# Side-chain variation in a minibinder against a polysaccharide deacetylase

Target sequence: MINSYSNYIRLFRFPYLKEGNTQGKVDSIRQFLKEKKYKNGHVTIDASDWYIDSRLRKRLKENSDANIEGFKNFYLQHIFERATFYENLSYKMTGRHINHTLLLHHNLTAALFLDDLIQMFKEKGWNIIPAEEAYKDPIFNKSPNHAGESLIWALAKDSGDFEEILRYPAEDSRYEKNKMDHLGL

Starting binder sequence: MSSKRKSGGGKYKMNIQLKADITDDPDNIKEDQKLNKILTKKLFEYTDSPQIHVILRFSDGSVYEYLVTLRQDEETEEITTDDILLYAS

The predicted pose of the binder on its target:
């Protein structure tokens, strides 16, 4: 049961959501996705874009005229580095280039930099594909034992073969804080 | 020109999904609506059916997560959704 404040948030913050659509979906598809999604098995590439966003919002609150070019460059570089990490890891595991899913956050940094991010990926040889095509990859049929992380991280962790290059949490503000501090971001 | 650059020339393939975390903070409602409008427009430039993960967090502690697929009618420009409930606590 959703209270009136919660209905207000849903309808005014994200007006495209349909109130009763949960009952109109095929239950078998819902069950399949529910199992995978609760284990976070639909995401191959994760990043700390939320943390970069938090740093940018703090800077703009302190100085609304701050130059944000450094944040853009860091955002693009960070996400590309994480995409490369998960692609290399998945290639080592599978011997092939899998279909990836990149999860970003719906926030200010995405609104500002998504066009540049996509252009950079295209220039680096990445094709942006629809979700339906991405999920056809059999990698998404795997059921890792770890929840809350990238599917690729979790499968690598399960194998025991990649401990030297895996970190936990796989994505965390602790890894980017010092880099951003050093850059004056 | 609404050209989709899905030539398949590069060897890497990716779908981009956004996660929207909608909480009880009313101070951000107008900004969240503004960001949603901007990002929806940008996503349609790159794909015909963008997807957004929407997490609704309610004051009683309940959480709902939806996978929302957006579609835009080419003639009317009306946006509709195809929503899948992923999680409910």
């Amino acid at each position: 049961m959703i209270n009136s404040y919660s209905n207000y948030i849903r309808l005014f913050r994200f007006p495209y959501l349909k109130e009763g659509n949960t009952q109109g979906k095929v239950d078998s598809i819902r069950q399949f996705l529910k199992e995978k999604k609760y284990k976070n098995g639909h995401v191959t590439i994760d990043a700390s874009d939320w943390y970069i966003d938090s740093r940018l919002r703090k800077r703009l609150k302190e100085n609304s005229d701050a130059n944000i070019e450094g944040f853009k460059n860091f955002y693009l570089q960070h996400i590309f580095e994480r995409a490369t990490f998960y692609e290399n890891l998945s290639y080592k595991m599978t011997g092939r280039h899998i279909n990836h899913t990149l999860l970003l956050h719906h926030n200010l940094t995405a609104a500002l930099f998504l066009d540049d991010l996509i252009q950079m990926f295209k220039e680096k040889g990445w094709n942006i594909i629809p979700a339906e095509e991405a999920y056809k990859d059999p990698i998404f049929n795997k059921s890792p034992n770890h929840a809350g992380e990238s599917l690729i991280w979790a499968l690598a962790k399960d194998s025991g073969d990649f401990e030297e290059i895996l970190r936990y949490p796989a994505e965390d503000s602790r890894y980017e804080k010092n880099k951003m501090d050093h850059l004056g971001l | 020109m609404s050209s989709k650059r899905k030539s398949g020339g590069g060897k890497y393939k990716m779908n981009i999904q956004l996660k929207a975390d909608i909480t009880d903070d009313p101070d951000n409602i107008k900004e969240d609506q503004k960001l949603n409008k901007i990002l929806t427009k940008k996503l349609f430039e790159y794909t015909d059916s963008p997807q957004i993960h929407v997490i609704l967090r309610f004051s009683d502690g309940s959480v709902y997560e939806y996978l929302v697929t957006l579609r835009q009618d080419e003639e009317t420009e009306e946006i509709t959704t195809d929503d899948i409930l992923l999680y409910a606590s």

The target is a polysaccharide deacetylase from the Bacteroidota/Chlorobiota group, and the binder is an 89-residue minibinder. In the starting model, the binder's first strand pairs, backbone to backbone, with target segments H100 to H106 and G125 to I129. Its helix lies against target A111, L114 and D115, while its other strands make scattered contacts.

All structures and outcomes here are computed, not measured: each effect comes from comparing how predicted interfaces score.

## 1. T81V

Binder T81, in the fourth strand, has no consistent target partner. With valine in its place, the candidate ranks far worse than the starting design. V81 meets target F12, R13 and P15, but the binder shifts, and its L56 and Y66 leave target L17. The more hydrophobic side chain may favor a poorer arrangement overall.

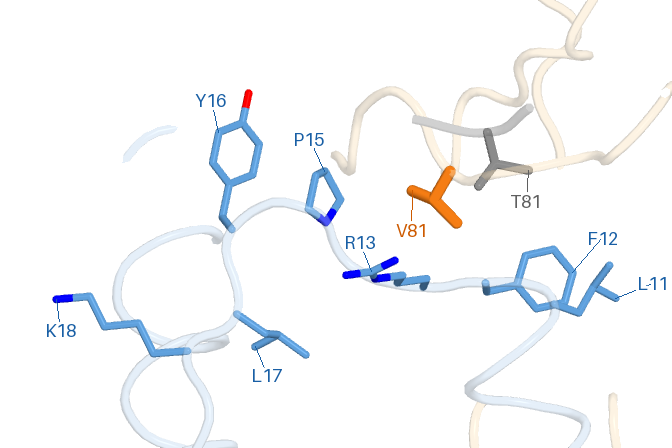
T81V, with the old side chain in gray, the new one in orange, and target residues including F12, R13 and P15 in blue. Only one of the repeated predictions is pictured each time, with dashes for its possible hydrogen bonds; the text goes by what most predictions agree on, which may be fewer bonds.

## 2. N15S

Serine replaces first-strand N15, which pairs with target H100 and L102, hydrogen-bonds to the I129 backbone and touches I129 through A131. The ranking hardly moves, and the starting design stays. Although the pose shifts and the I129 hydrogen bond disappears, S15 retains the strand pairing, which probably matters more.

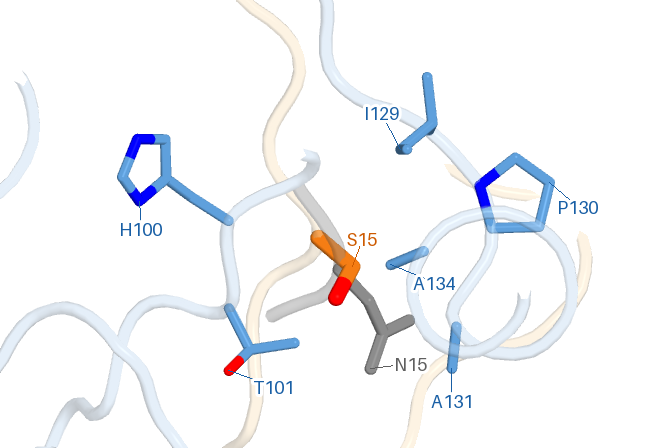
N15S beside target H100, I129, P130 and A131.

## 3. G10S and R71H

Binder G10, in a loop, hydrogen-bonds through its backbone to target N127, and third-strand R71 forms a salt bridge with target E132. Editing both leaves predicted binding about level with the start, so neither edit is kept. In a shifted pose, S10 only grazes target G125 and N127, and H71 has no lasting partner. The original interactions appear dispensable, or are offset by new ones.

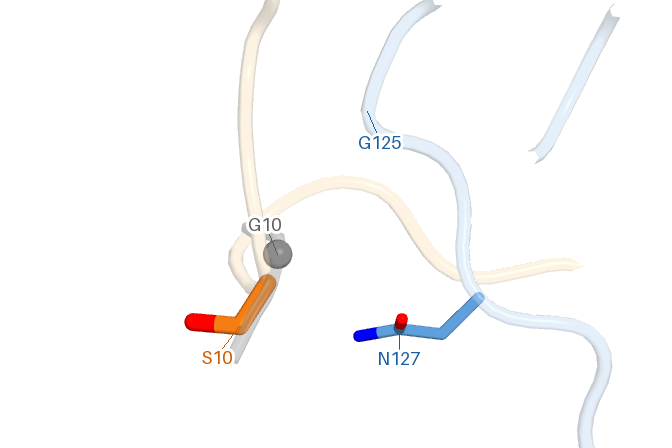
G10S with target G125 and N127.

## 4. L18K

This edit puts lysine at first-strand L18, which rests against target L104 and H106. The candidate scores far below the start and is dropped. No reliable placement of the binder emerges, so its contacts cannot be read. A likely cause is the cost of burying a charge where leucine supplies nonpolar packing.

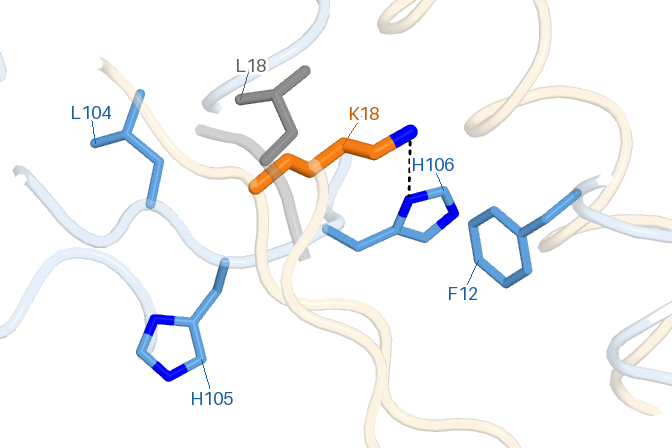
L18K near target F12, L104, H105 and H106.

## 5. D83I

Fourth-strand D83, which only brushes target Y16, becomes isoleucine. Predicted binding is stronger, making this the best design so far. I83 settles against target L11, and in the shifted pose binder L86 reaches target L33, while binder L56 leaves target L17. A branched hydrocarbon plausibly suits the neighboring leucine better than a carboxylate does.

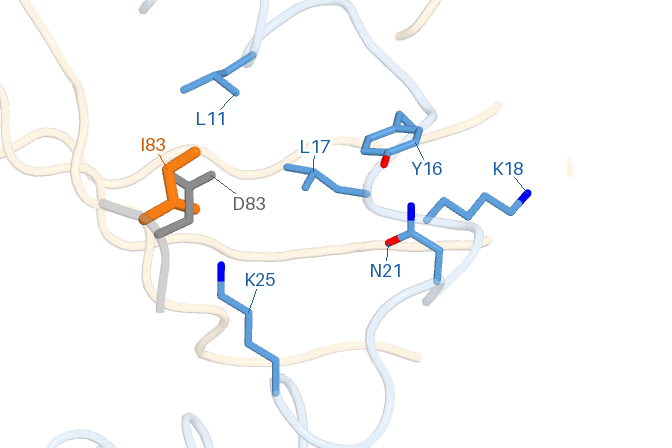
D83I among target L11, Y16, L17 and K18.

## 6. K19I

On the D83I background, isoleucine replaces first-strand K19, which lies against target L103 and H105 and pairs with L104 and H106. The candidate ranks about the same and is not retained. I19 preserves all these contacts, suggesting that backbone pairing and an aliphatic side chain suffice without the charge.

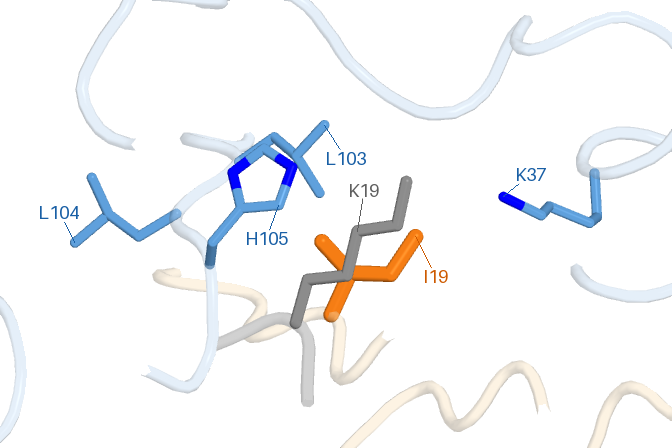
K19I with target K37, L103, L104 and H105.

## 7. K13Q and Y66L

Binder K13, in the first strand, pairs with target H100 and touches I129; binder Y66, in the third, contacts target L17. Together, the edits score far below the best design so far and are discarded. Q13 keeps the pairing and adds a hydrogen bond to target N127. As the pose shifts, L66 takes over from binder L86 at target L33, and binder K42 loses target L114. This rearrangement may be responsible, but neither edit can be blamed alone.

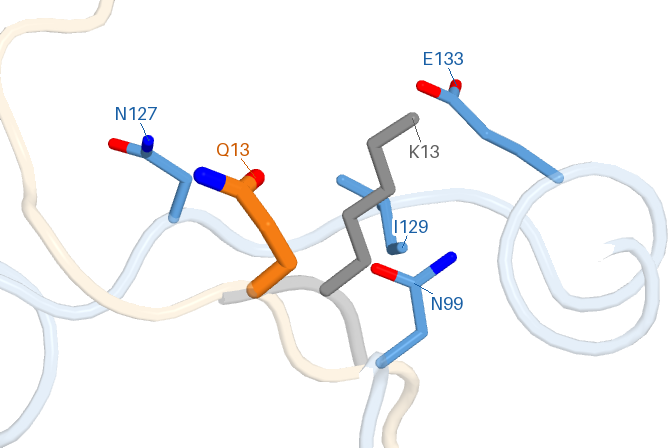
K13Q near target N99, N127, I129 and E133.

## 8. G9R and M14D

Binder loop residue G9 skims target N127, whereas first-strand M14 nestles among target L102, F121, W126 and I128. With both edits, predicted binding is far weaker, and the D83I design stands. The complex is too uncertain to interpret. Aspartate in a hydrophobic pocket is the likelier cause, although its effect is not separated from that of G9R.

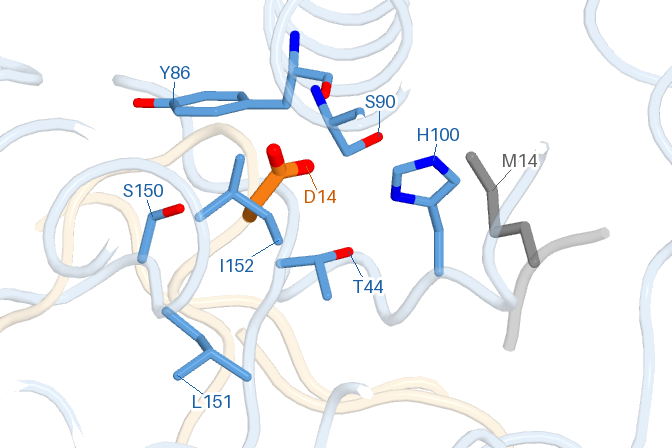
M14D laid onto the earlier design's pose, with target residues including Y86, H100 and L151.

## 9. K41V

Valine replaces K41 of the binder's helix, which leans on target Y5. The candidate ranks far worse, so lysine stays. V41 has no regular target contact, the binder moves, and its L86 loses target L33, though its K13 gains a salt bridge to target E133. Valine's shorter reach and lower helix propensity could both contribute.

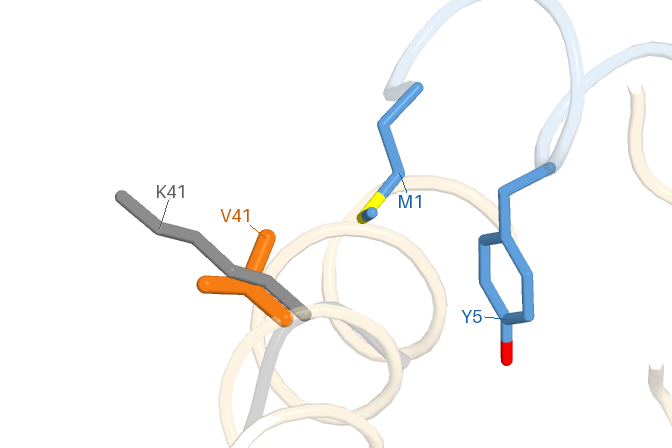
K41V with target M1 and Y5.

## 10. D32Q

Binder D32, also in the helix, makes only glancing contact with target H106. Glutamine here scores above the best design so far and is carried forward with D83I. Q32 hydrogen-bonds to both the backbone and the side chain of H106. Its extra length, and an amide that can donate as well as accept hydrogen bonds, probably account for the gain.

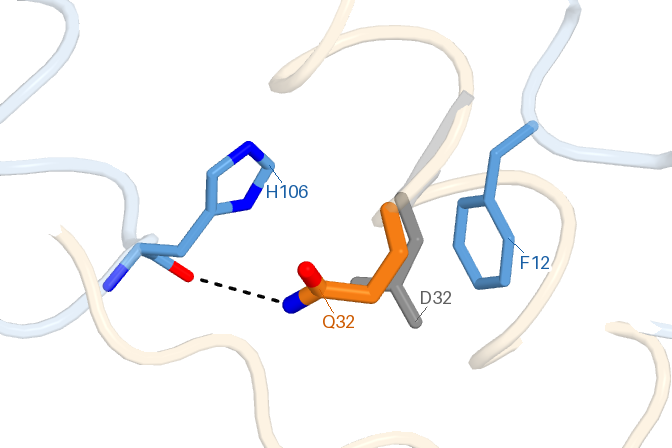
D32Q beside target F12 and H106.

## 11. Y64L

Third-strand Y64, which lacks a persistent target contact, becomes leucine. Predicted binding is essentially unchanged, and the edit is left behind. L64 is likewise unengaged, and the contacts gained and lost elsewhere may balance out.

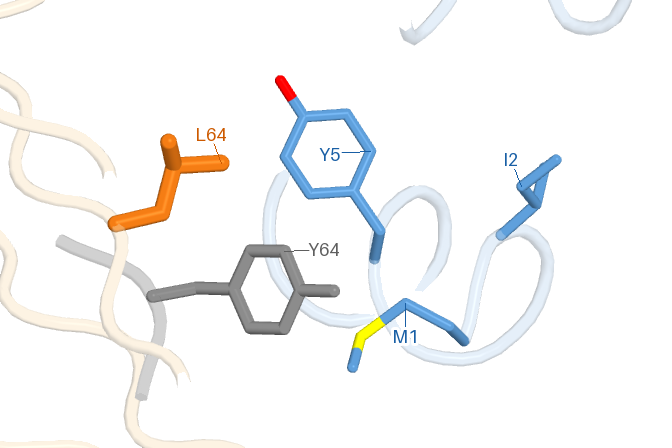
Y64L with target M1, I2 and Y5.

## 12. F58K

Lysine replaces second-strand F58, which has no settled target partner in the best design so far. The two designs score alike, and phenylalanine remains. K58 finds no partner either, which may explain the tolerance. A new salt bridge between binder D82 and target R30 brings no evident benefit.

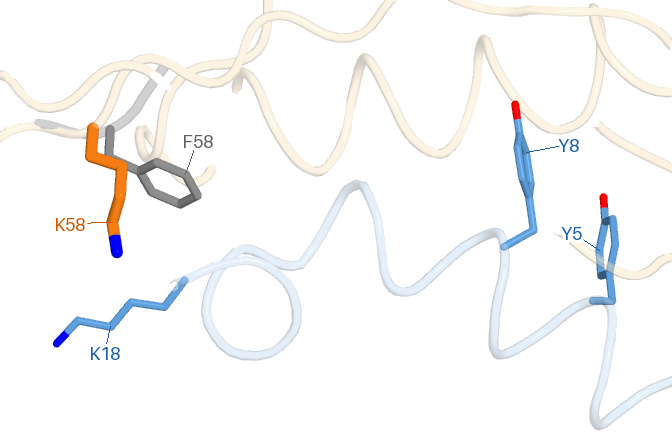
F58K with target Y5, Y8 and K18.

## 13. L18I and D82H

Binder L18 sits against target L104 and H106, while fourth-strand D82 just reaches target K18. The doubly edited candidate ranks level with the best design so far and is not adopted. I18 keeps leucine's contacts, and H82 makes no stable ones. Set beside L18K, this suggests that position 18 needs hydrophobic character more than an exact shape.

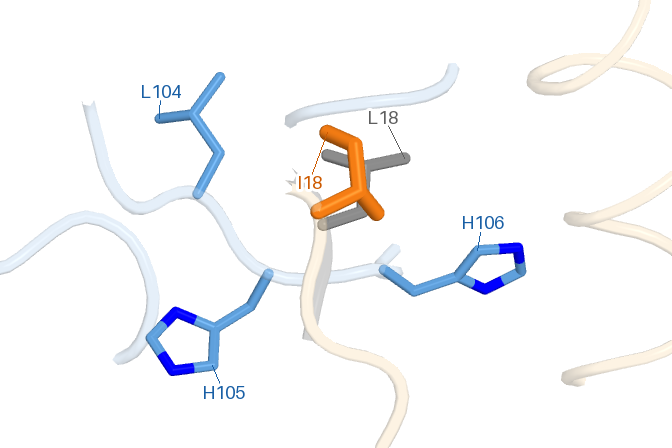
L18I beside target L104, H105 and H106.

## 14. Q33K and F58L

Binder Q33, in the helix, lightly touches target F12, and binder F58 is unengaged. Editing them together makes no appreciable difference to predicted binding, so neither edit is kept. Neither K33 nor L58 holds a target contact, consistent with peripheral roles in this pose.

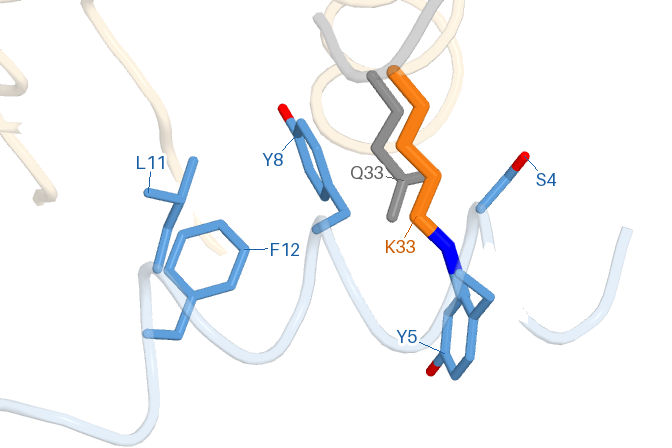
Q33K near target Y5, Y8, L11 and F12.

## 15. E45R and P50F

Binder E45, in the helix, holds its negative charge close to target D115, while second-strand P50 has no regular partner. With arginine and phenylalanine respectively, the candidate ranks better, and both edits are retained. R45 forms a salt bridge with D115, whereas F50 merely grazes target A131. Binder Q17 also gains contacts with target G41 and V43. Turning repulsion into attraction is the simplest explanation, but neither edit is tested alone.

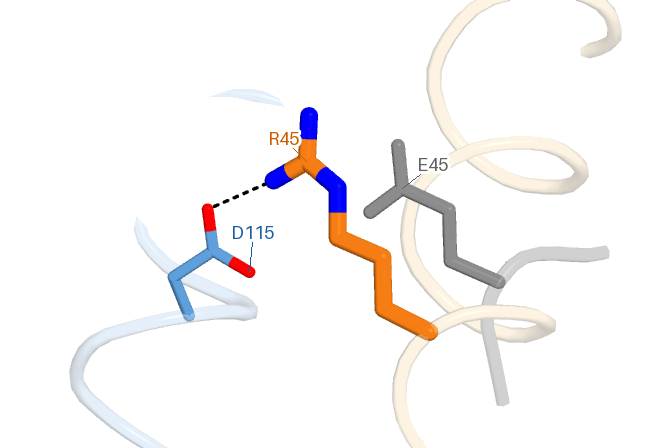
E45R beside target D115.

## The resulting design and the preferences of the site

The best design overall carries D32Q, E45R, P50F and D83I. It ranks far better than the start, and its interface is predicted with confidence.

Final binder sequence: MSSKRKSGGGKYKMNIQLKADITDDPDNIKEQQKLNKILTKKLFRYTDSFQIHVILRFSDGSVYEYLVTLRQDEETEEITTDIILLYAS

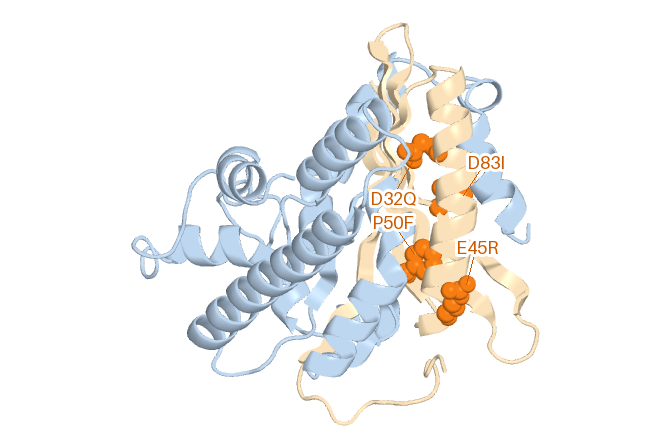
The final complex, with the target in pale blue, the binder in pale orange and the side chains that differ from the start as orange spheres.

The predictions favor a first strand that pairs with the target backbone along H100 to H106 and G125 to I129, and that presents hydrophobic side chains at binder positions 14, 16 and 18. Leucine and isoleucine both serve at 18, while 15 and 19 accept the tested replacements, which preserve the pairing.

In the binder's helix, L35, I38, L39 and L43 supply nonpolar contact with the target between H106 and L114. Around them, the predictions favor a long polar amide at 32 for target H106 and lysine over valine at 41. They probably also favor a positive charge at 45 facing target D115, though that evidence includes P50F. In the fourth strand, isoleucine is preferred to aspartate at 83.

The changes to avoid are lysine at binder position 18, probably an acid at 14, valine at 41 or 81, and the combination of K13Q with Y66L. Added hydrophobic contact does not by itself strengthen predicted binding, so each new side chain is best judged together with its effect on the rest of the interface.